The target is a carrier domain-containing protein from Actinomycetes.

Target sequence: MITETAFIQIVRDELALPLAETDLENDFDKVVSWDSLHLLRLIAAVEKETGKRVSVGKLLSERSLRGIYTLLAA

Starting antibody Fv, with VH and VL each numbered sequentially: VH: EVQLVESGGGLIQPGGSLRLSCAASGLTIGNYDMSWVRQAPGKGLEWVSVIFRGGGTLYADSVKGRFTISRDNSKNTLYLQMNSLRAEDTAVYYCARGFLILASWGQGTLVTVSS VL: DIQMTQSPSSLSASVGDRVTITCQASQDYVGIFNWYQQKPGKAPKLLIYDASTLHTGVPSRFSGSGSGTDFTFTISSLQPEDIATYYCQQINVDGLTFGQGTRLEIK

The predicted pose of the binder on its target:
């Protein structure tokens, strides 16, 4: 199970998002640089860190990094 | 209703250039990843390129270095600049909304590359 | 590069038959897997995304399953309007690849 600290580190290290856009609570409609390539890179990094397969499709409906983390930590 | 309308196809000689356009209505293209997919006559589908919402791009190996995807958000239009065209580029070219899922597609525009 | 091998390349079946199409990725990957339908002279339509989730408005006779490298698409009871070519698709960080297609005919 990935910790929130590890997840935040992955977001900052792997996605190259502006720091203002890395707040876990931000709605993706307000994160103008967020795109589906960011989602795939995030998933690949989480799988590498945890060794656990992640379903991309389950994450497609999430509107924030918090939502993504919540599904990954469950 | 989402509508995607491709244009700019035609007959061109090998080595020539064309620019395809995809005019969108019912969506703001800058809010979505946008793709080009092509289909040679009687053949299967081949993905060509994507421009991501954030501005990044990817290309299929077969077109890398020759094709450039771009968009003009003020005109709500997606473009594909095709240079150094070859006979194997002959296809119907579709624009589609998305990358992970290609949910909305245009009707396509035919590009024929022939001597 | 991930290659998608789709089988069969064509098939003919009767109305009411169960139809099965398979697709195999050349290697495991981080990404998503989808199925599309293309009727003659038309643009493709999304049927199934993420291996098994039906797109809005798609009839329940269509289904998908699979994970890793092996994926299956099924029509539980073939209808005349299902005449089409069906494509599988994978998407990963390097791009996306379609299978070769399966042309389905009604005999």

All structures and effects described here come from a structure prediction model, and no binding was measured.

## Variant 1: VH I101F

VH I101F, in CDR-H3, is predicted to bind more weakly than the starting design. The isoleucine rests against target L60, whereas the phenylalanine finds no stable contact and neighbouring VH L100 reaches L60 instead. Both side chains are hydrophobic, so the likely problem is the bulk and flat shape of the ring. The starting design remains the running best.

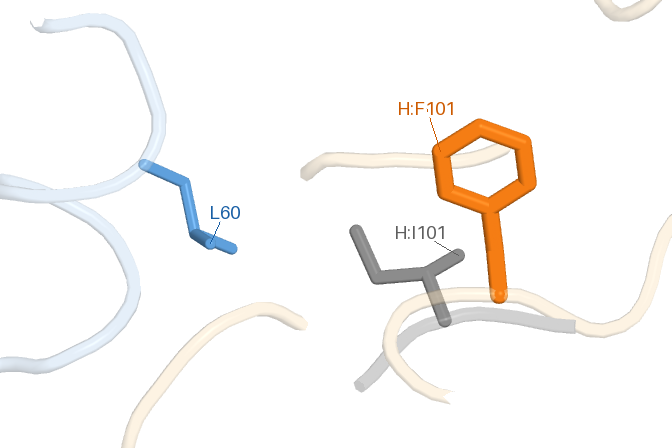
VH I101F near target L60, with the old side chain in gray, the new one in orange and target residues in blue. Here and below, any dashes link polar atoms that lie close in one sampled model; a bond that most other predictions lack is treated as absent in the text.

## Variant 2: VH L100T

VH L100T is predicted to be strongly deleterious and is dropped. This CDR-H3 leucine lies against S36 and L40 on a target helix, and with threonine in its place the model cannot position the antibody reliably. Threonine is shorter and more polar, so it probably cannot supply the nonpolar surface that this spot needs.

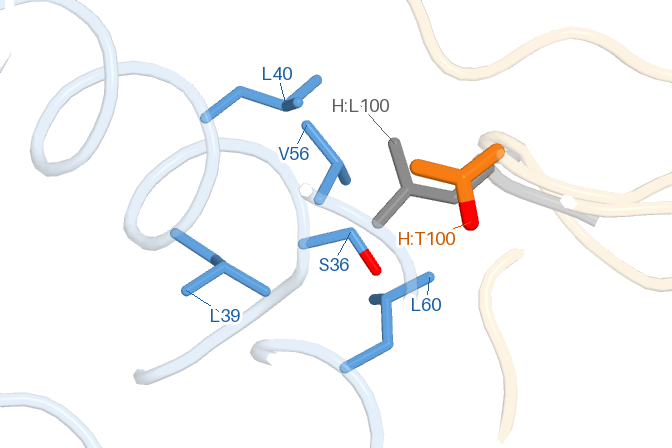
VH L100T with target S36, L39, L40, V56 and L60.

## Variant 3: VL D28G

With VL D28G, in CDR-L1, predicted binding is weaker. The aspartate forms a salt bridge with target R53, while glycine has no side chain and only grazes the arginine. Elsewhere, VH R53 loses its hydrogen bonds to the backbone of target F28 and V31. Losing the charge pair is the simplest explanation, and the aspartate stays.

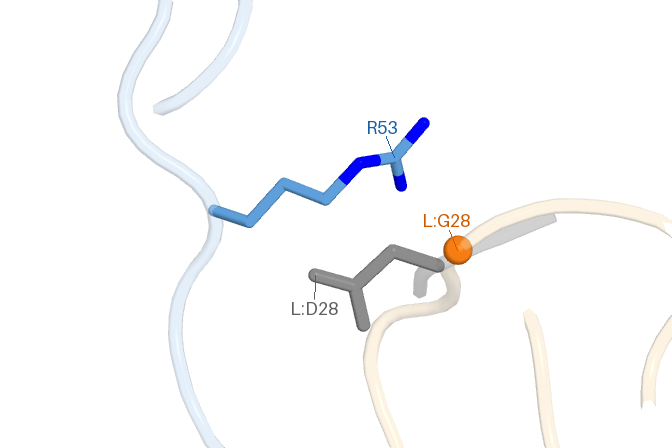
VL D28G beside target R53, with the old binder laid onto the new pose.

## Variant 4: VL I91H

VL I91H, in CDR-L3, is predicted to be deleterious. The isoleucine has no lasting contact with the target, and the histidine just brushes target L40. VH R53 trades its hydrogen bond to the target V31 backbone for a salt bridge with target D29. These changes do not clearly explain the result, though a polar ring may sit poorly beside L40. The edit is not kept.

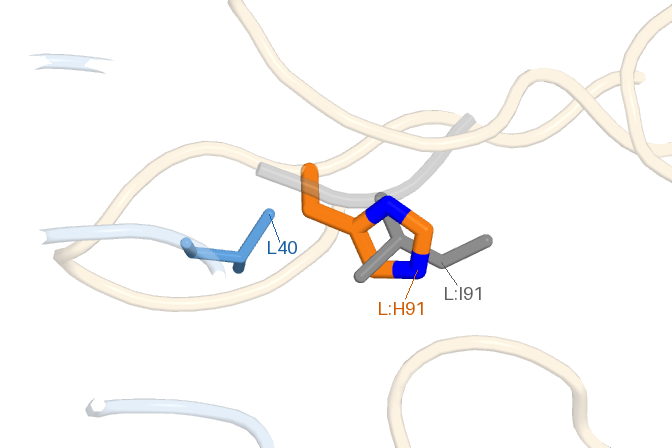
VL I91H next to target L40.

## Variant 5: VL Y29L+D50Y+N92L

VL Y29L+D50Y+N92L is predicted to bind much more weakly. In CDR-L2, VL D50 hydrogen bonds to target S55 and lies against G57; the tyrosine gives up both and meets target L60. VL position 29 moves its faint contact from target R53 to E47, and VL position 92 stays at the fringe of target L40.

The whole pose shifts. Some new packing appears, but VH L100 leaves target L40 and VH R53 loses backbone hydrogen bonds. Replacing a small polar anchor with a large ring could cause this, although the edits cannot be separated. None is carried forward.

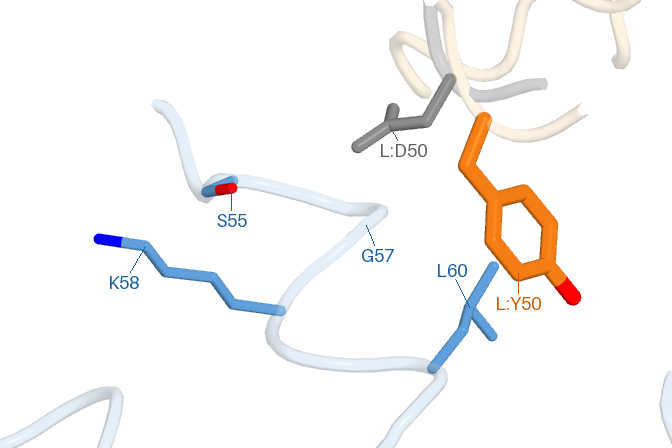
VL D50Y with target S55, G57, K58 and L60.

## Variant 6: VH D33G + VL D28R+G31F

For VH D33G + VL D28R+G31F, the predicted effect is strongly deleterious, and the set is discarded. No dependable pose emerges, so only the old contacts offer clues. VH D33, in CDR-H1, hydrogen bonds to target S36 despite the nearby negative charge of target D35, and glycine cannot replace that side chain. VL D28R puts a positive charge opposite target R53, and VL G31F adds a ring where glycine already skims target L40 and V56. Any of these could contribute.

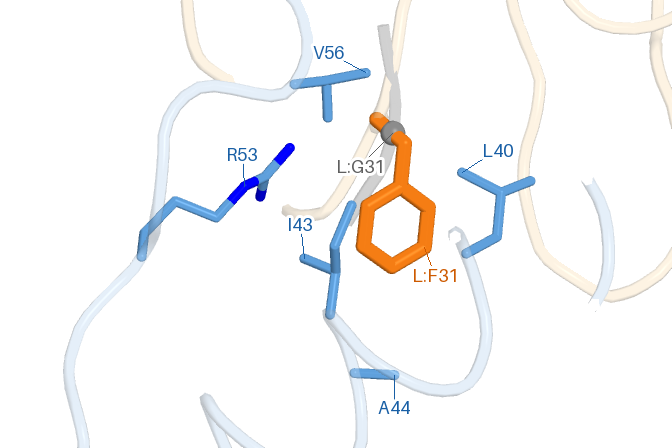
VL G31F with target L40, I43, A44, R53 and V56.

## Variant 7: VH F99Y

VH F99Y, in CDR-H3, is predicted to bind more tightly and becomes the running best. Both rings make only light contact with target S36 and L40, and the added hydroxyl shows no hydrogen bond to the target. VH F52 gains contact with S36, while VH R53 loses its bonds to the backbone of target V31 and W34. The gain belongs to this one edit, but the contacts leave its cause unclear.

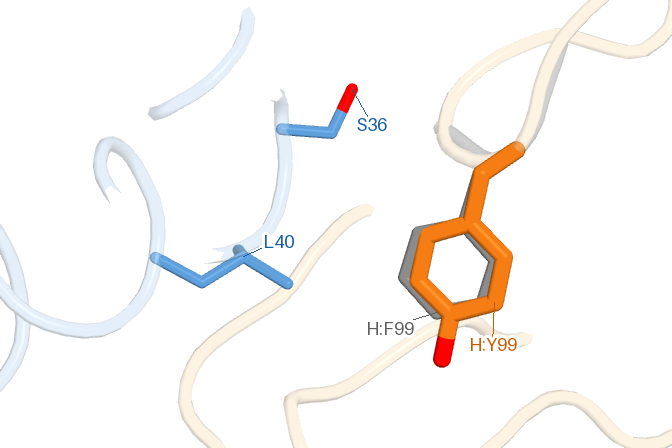
VH F99Y beside target S36 and L40.

## Variant 8: VH F52L + VL I91S+V93L

The combination VH F52L + VL I91S+V93L is predicted to be beneficial, and all three edits join the running best. In CDR-H2, VH L52 keeps the phenylalanine's contacts with target D35 and L37 but not S36, and VH L58 now settles against L37. In CDR-L3, VL S91 lightly touches target L40, while the longer VL L93 covers target L40 and R41 in place of L37 and L40. The leucines may fit this helix better together, but no edit can be credited alone.

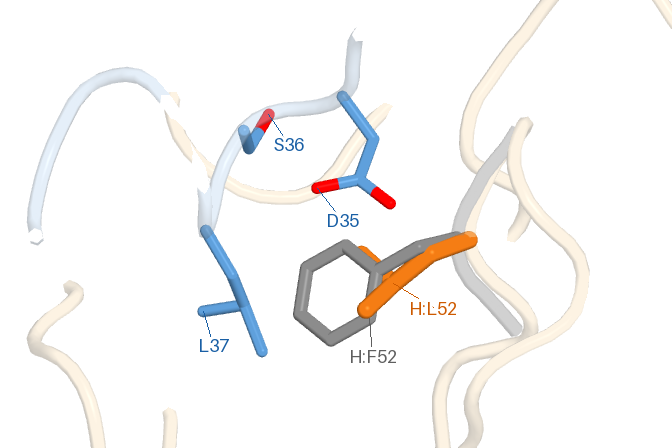
VH F52L with target D35, S36 and L37.

## Variant 9: VH L100Q + VL D28N

Predicted binding is much weaker with VH L100Q + VL D28N, so neither edit is kept. The glutamine still lies against target S36 and L40, but it brings a polar amide to a largely nonpolar patch. The uncharged asparagine retains only a glancing contact with target R53, and VL D50 loses a hydrogen bond to the target G57 backbone. As variants 2 and 3 also suggest, hydrophobic character at VH 100 and negative charge at VL 28 both seem to matter.

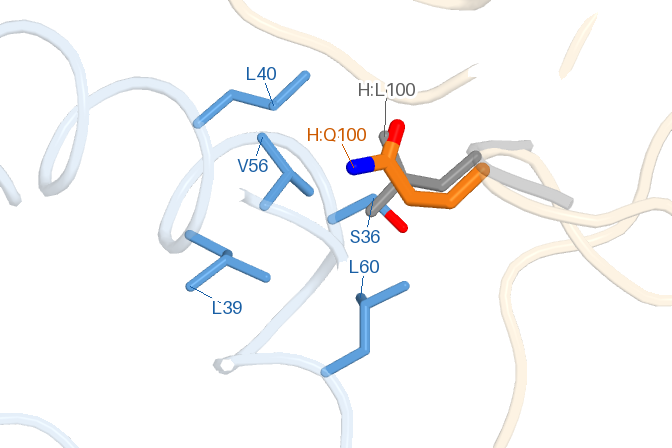
VH L100Q with target S36, L39, L40, V56 and L60.

## Variant 10: VH L58G + VL S91G

VH L58G + VL S91G is predicted to be highly deleterious. Removing the CDR-H2 leucine ends its contact with target L37. The slight contact of VL position 91 with target L40 also disappears, and VL L93 comes away from target R41. Less cover for L37 is a plausible cost, and the glycines may also loosen their loops. The running best is unchanged.

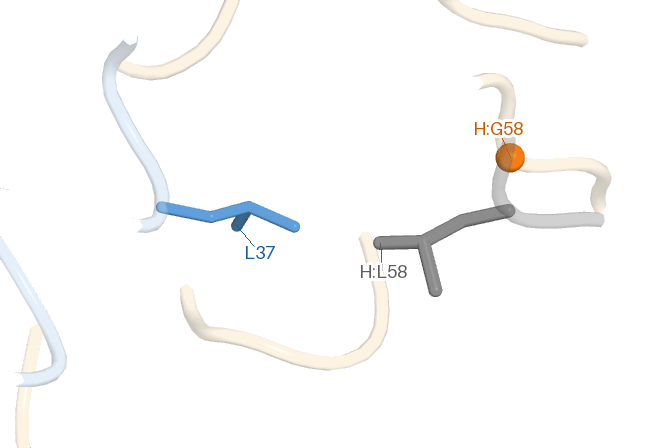
VH L58G beside target L37.

## Variant 11: VH L100Y+I101Y

VH L100Y+I101Y is predicted to bind far more weakly and is rejected. VH Y100 spreads over target S36, L39, L40 and L60 and hydrogen bonds to the S36 backbone, while VH Y101 keeps little of the isoleucine's contact with L60. VH R53 regains backbone bonds, and VH Y99 reaches target L37.

However, VH D33 loses its bond to the target S36 backbone, VL I32 leaves target V56, and VL D50 loses its bond to target S55. The two rings probably crowd the site, gaining local contact at the expense of the surrounding loops.

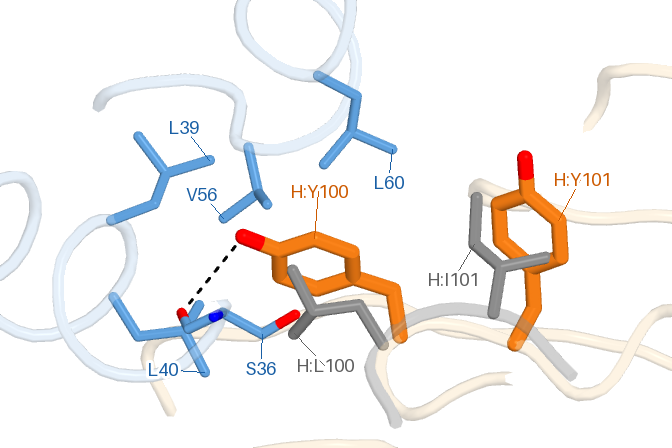
VH L100Y+I101Y with target S36, L39, L40, V56 and L60.

## Variant 12: VH G54S+I101P + VL G31S

VH G54S+I101P + VL G31S is predicted to be neutral and is not adopted. In CDR-H2, VH S54 fits against target S33 and D35, which the glycine only grazes, and hydrogen bonds to D35. VH R53 recovers its bonds to the target V31 and W34 backbone. VH P101 largely withdraws from target L60, which VH L100 picks up, and VL S31 brushes target V56 but no longer L40. Gains and losses may cancel, or each may be small.

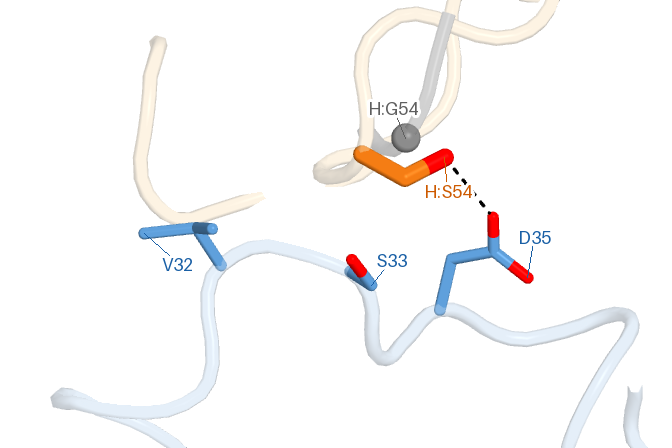
VH G54S with target V32, S33 and D35.

## Variant 13: VH G56S

VH G56S leaves predicted binding essentially unchanged, and the running best stands. Neither glycine nor serine at this CDR-H2 position makes a sustained contact with the target, which probably explains the tolerance. VH R53 gains a hydrogen bond to the target W34 backbone without evident benefit.

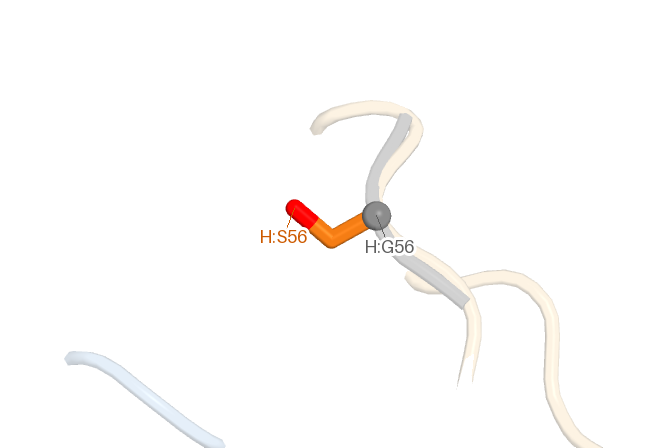
VH G56S, with no target residue close enough to be drawn.

## Variant 14: VH G54Y

VH G54Y is predicted to bind more weakly, so the glycine is retained. The tyrosine presses against target S33 and D35, and VH L100 gains contact with target L60. Unlike the serine in variant 12, it makes no hydrogen bond to D35. A large ring may be a poor partner for this polar loop, perhaps shielding the aspartate from water without satisfying it.

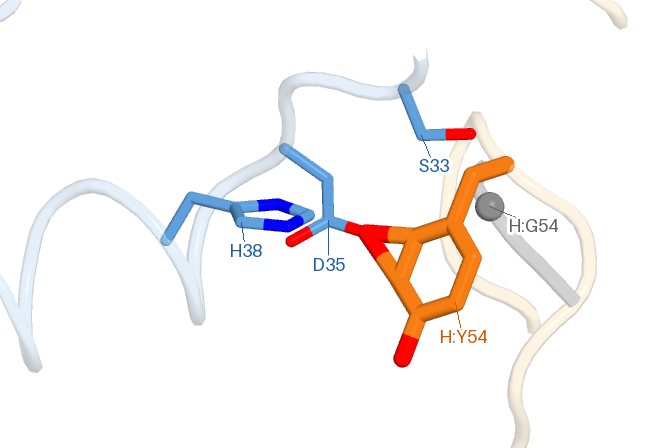
VH G54Y with target S33, D35 and H38.

## Variant 15: VH N31R + VL T53L

VH N31R + VL T53L is predicted to be beneficial and gives a new running best. In CDR-L2, the leucine reaches target G57, with which the threonine has no steady contact. Glycine leaves its backbone exposed, so a nonpolar side chain can lie close against it. VH position 31, in CDR-H1, stays clear of the target, and VH R53 gains a bond to the target W34 backbone. The leucine offers the more visible explanation, but an indirect or electrostatic contribution from VH R31 remains possible.

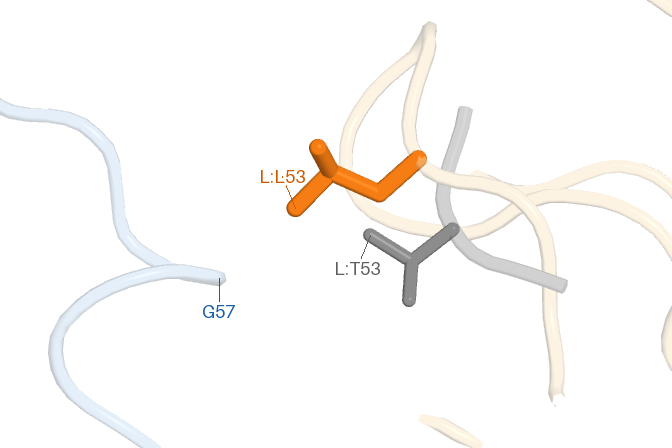
VL T53L beside target G57.

## Variant 16: VH G54S+G56S+I101P

The predicted effect of VH G54S+G56S+I101P is neutral, and the edits are left out. VH S54 again meets target S33 and hydrogen bonds to D35, which VH S56 also skims. VH P101 keeps only a trace of contact with target L60, while VH L100 and the framework residue VL Y49 move onto it. VH Y99 loses contact with target S36. Cover from neighbours may help explain why the compact proline is tolerated.

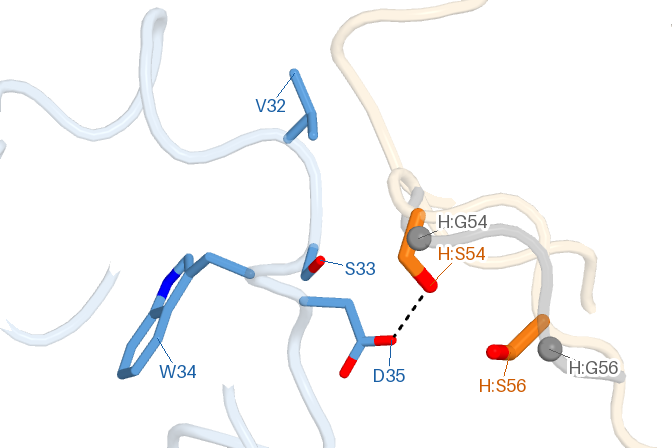
VH G54S+G56S with target V32, S33, W34 and D35.

## Variant 17: VH Y32N+G54S

VH Y32N+G54S is predicted to bind about as tightly as the running best, which stays in place. VH position 32, in CDR-H1, has no stable target contact with either side chain. VH S54 once more lies against target S33 and D35 and hydrogen bonds to D35. This bond recurs in different combinations without a net gain, perhaps because it merely replaces bonds to water.

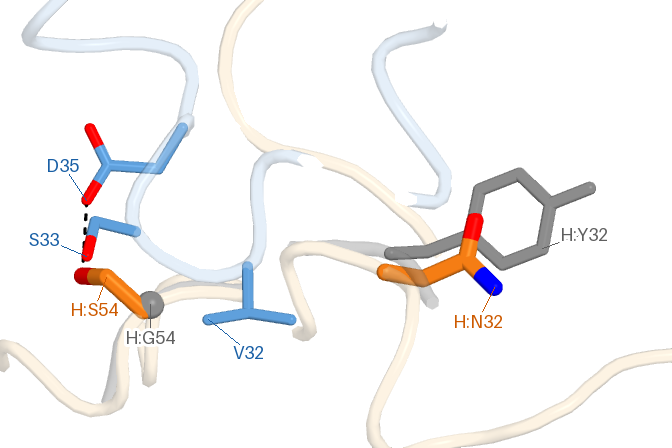
VH Y32N+G54S with target V32, S33 and D35.

## Variant 18: VH D33L + VL V30L

VH D33L + VL V30L is predicted to be strongly deleterious and is set aside. VH D33 hydrogen bonds to both the side chain and backbone of target S36; the leucine does neither and sits against target D35. Nearby, VH L52, L58 and Y99 lose their contacts with target D35, L37 and S36, respectively.

In CDR-L1, VL L30 keeps the valine's contacts with target I43 and A44 and extends to target R53. New backbone hydrogen bonds appear elsewhere and VH Y99 reaches target L37, but these do not compensate. Loss of the S36 anchor is the likelier cause, though neither edit is tested alone.

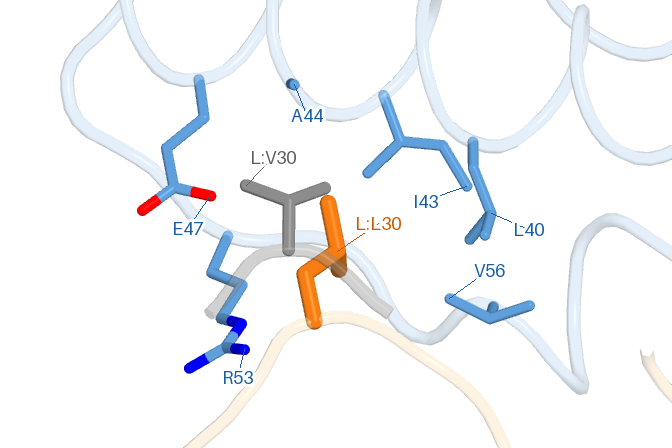
VL V30L with target L40, I43, A44, E47, R53 and V56.

## The best design

Variant 15 is the best overall, carrying VH N31R+F52L+F99Y and VL T53L+I91S+V93L. It is predicted to bind much more tightly than the starting design, and its interface is modelled with confidence.

Final sequences: VH: EVQLVESGGGLIQPGGSLRLSCAASGLTIGRYDMSWVRQAPGKGLEWVSVILRGGGTLYADSVKGRFTISRDNSKNTLYLQMNSLRAEDTAVYYCARGYLILASWGQGTLVTVSS VL: DIQMTQSPSSLSASVGDRVTITCQASQDYVGIFNWYQQKPGKAPKLLIYDASLLHTGVPSRFSGSGSGTDFTFTISSLQPEDIATYYCQQSNLDGLTFGQGTRLEIK

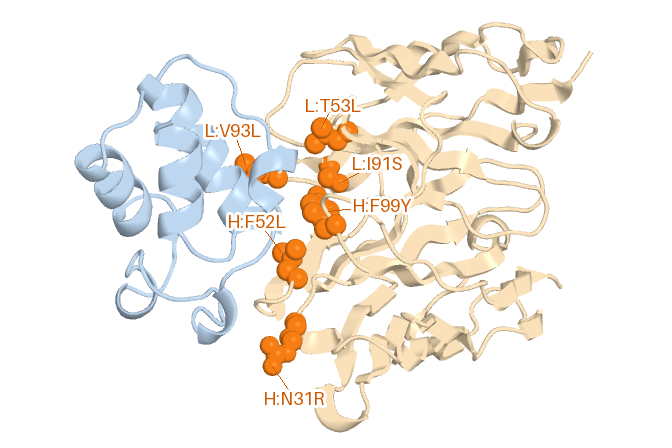
The whole final complex, with the target in pale blue, the binder in pale orange and side chains that differ from the start as orange spheres.

## What the predictions favor against this target

The predictions favor medium-sized aliphatic side chains over the target's helices. VH L100 on target S36 and L40 appears central, since every variant replacing it fares much worse. VH L52, VH L58 and VL L93 surround target L37, with VL L93 also on L40. VL V30 covers target I43 and A44, VL I32 covers V56, and VH I101 covers L60. VL L53 and Y49 lie over target G57. At VH 99, beside target S36, tyrosine is preferred to phenylalanine.

Around this packing, the favored designs keep aspartates at VH 33 for target S36, at VL 28 for target R53, and at VL 50 for target S55 and the G57 backbone. Only VL 28 is tested by a single edit, so the case for the other two is less direct. VH R53 bonds to the backbone of target F28 and W34, although its changing bonds do not track the outcomes.

The predictions argue against polar replacements at VH 100, aromatic rings at VH 54 or 101, histidine at VL 91, and removing the acidic anchors. Serine at VH 54 or 56 and proline at VH 101 appear tolerated but bring no evident gain. Extra contacts alone are a poor guide, particularly when a larger side chain gains them while established ones are lost.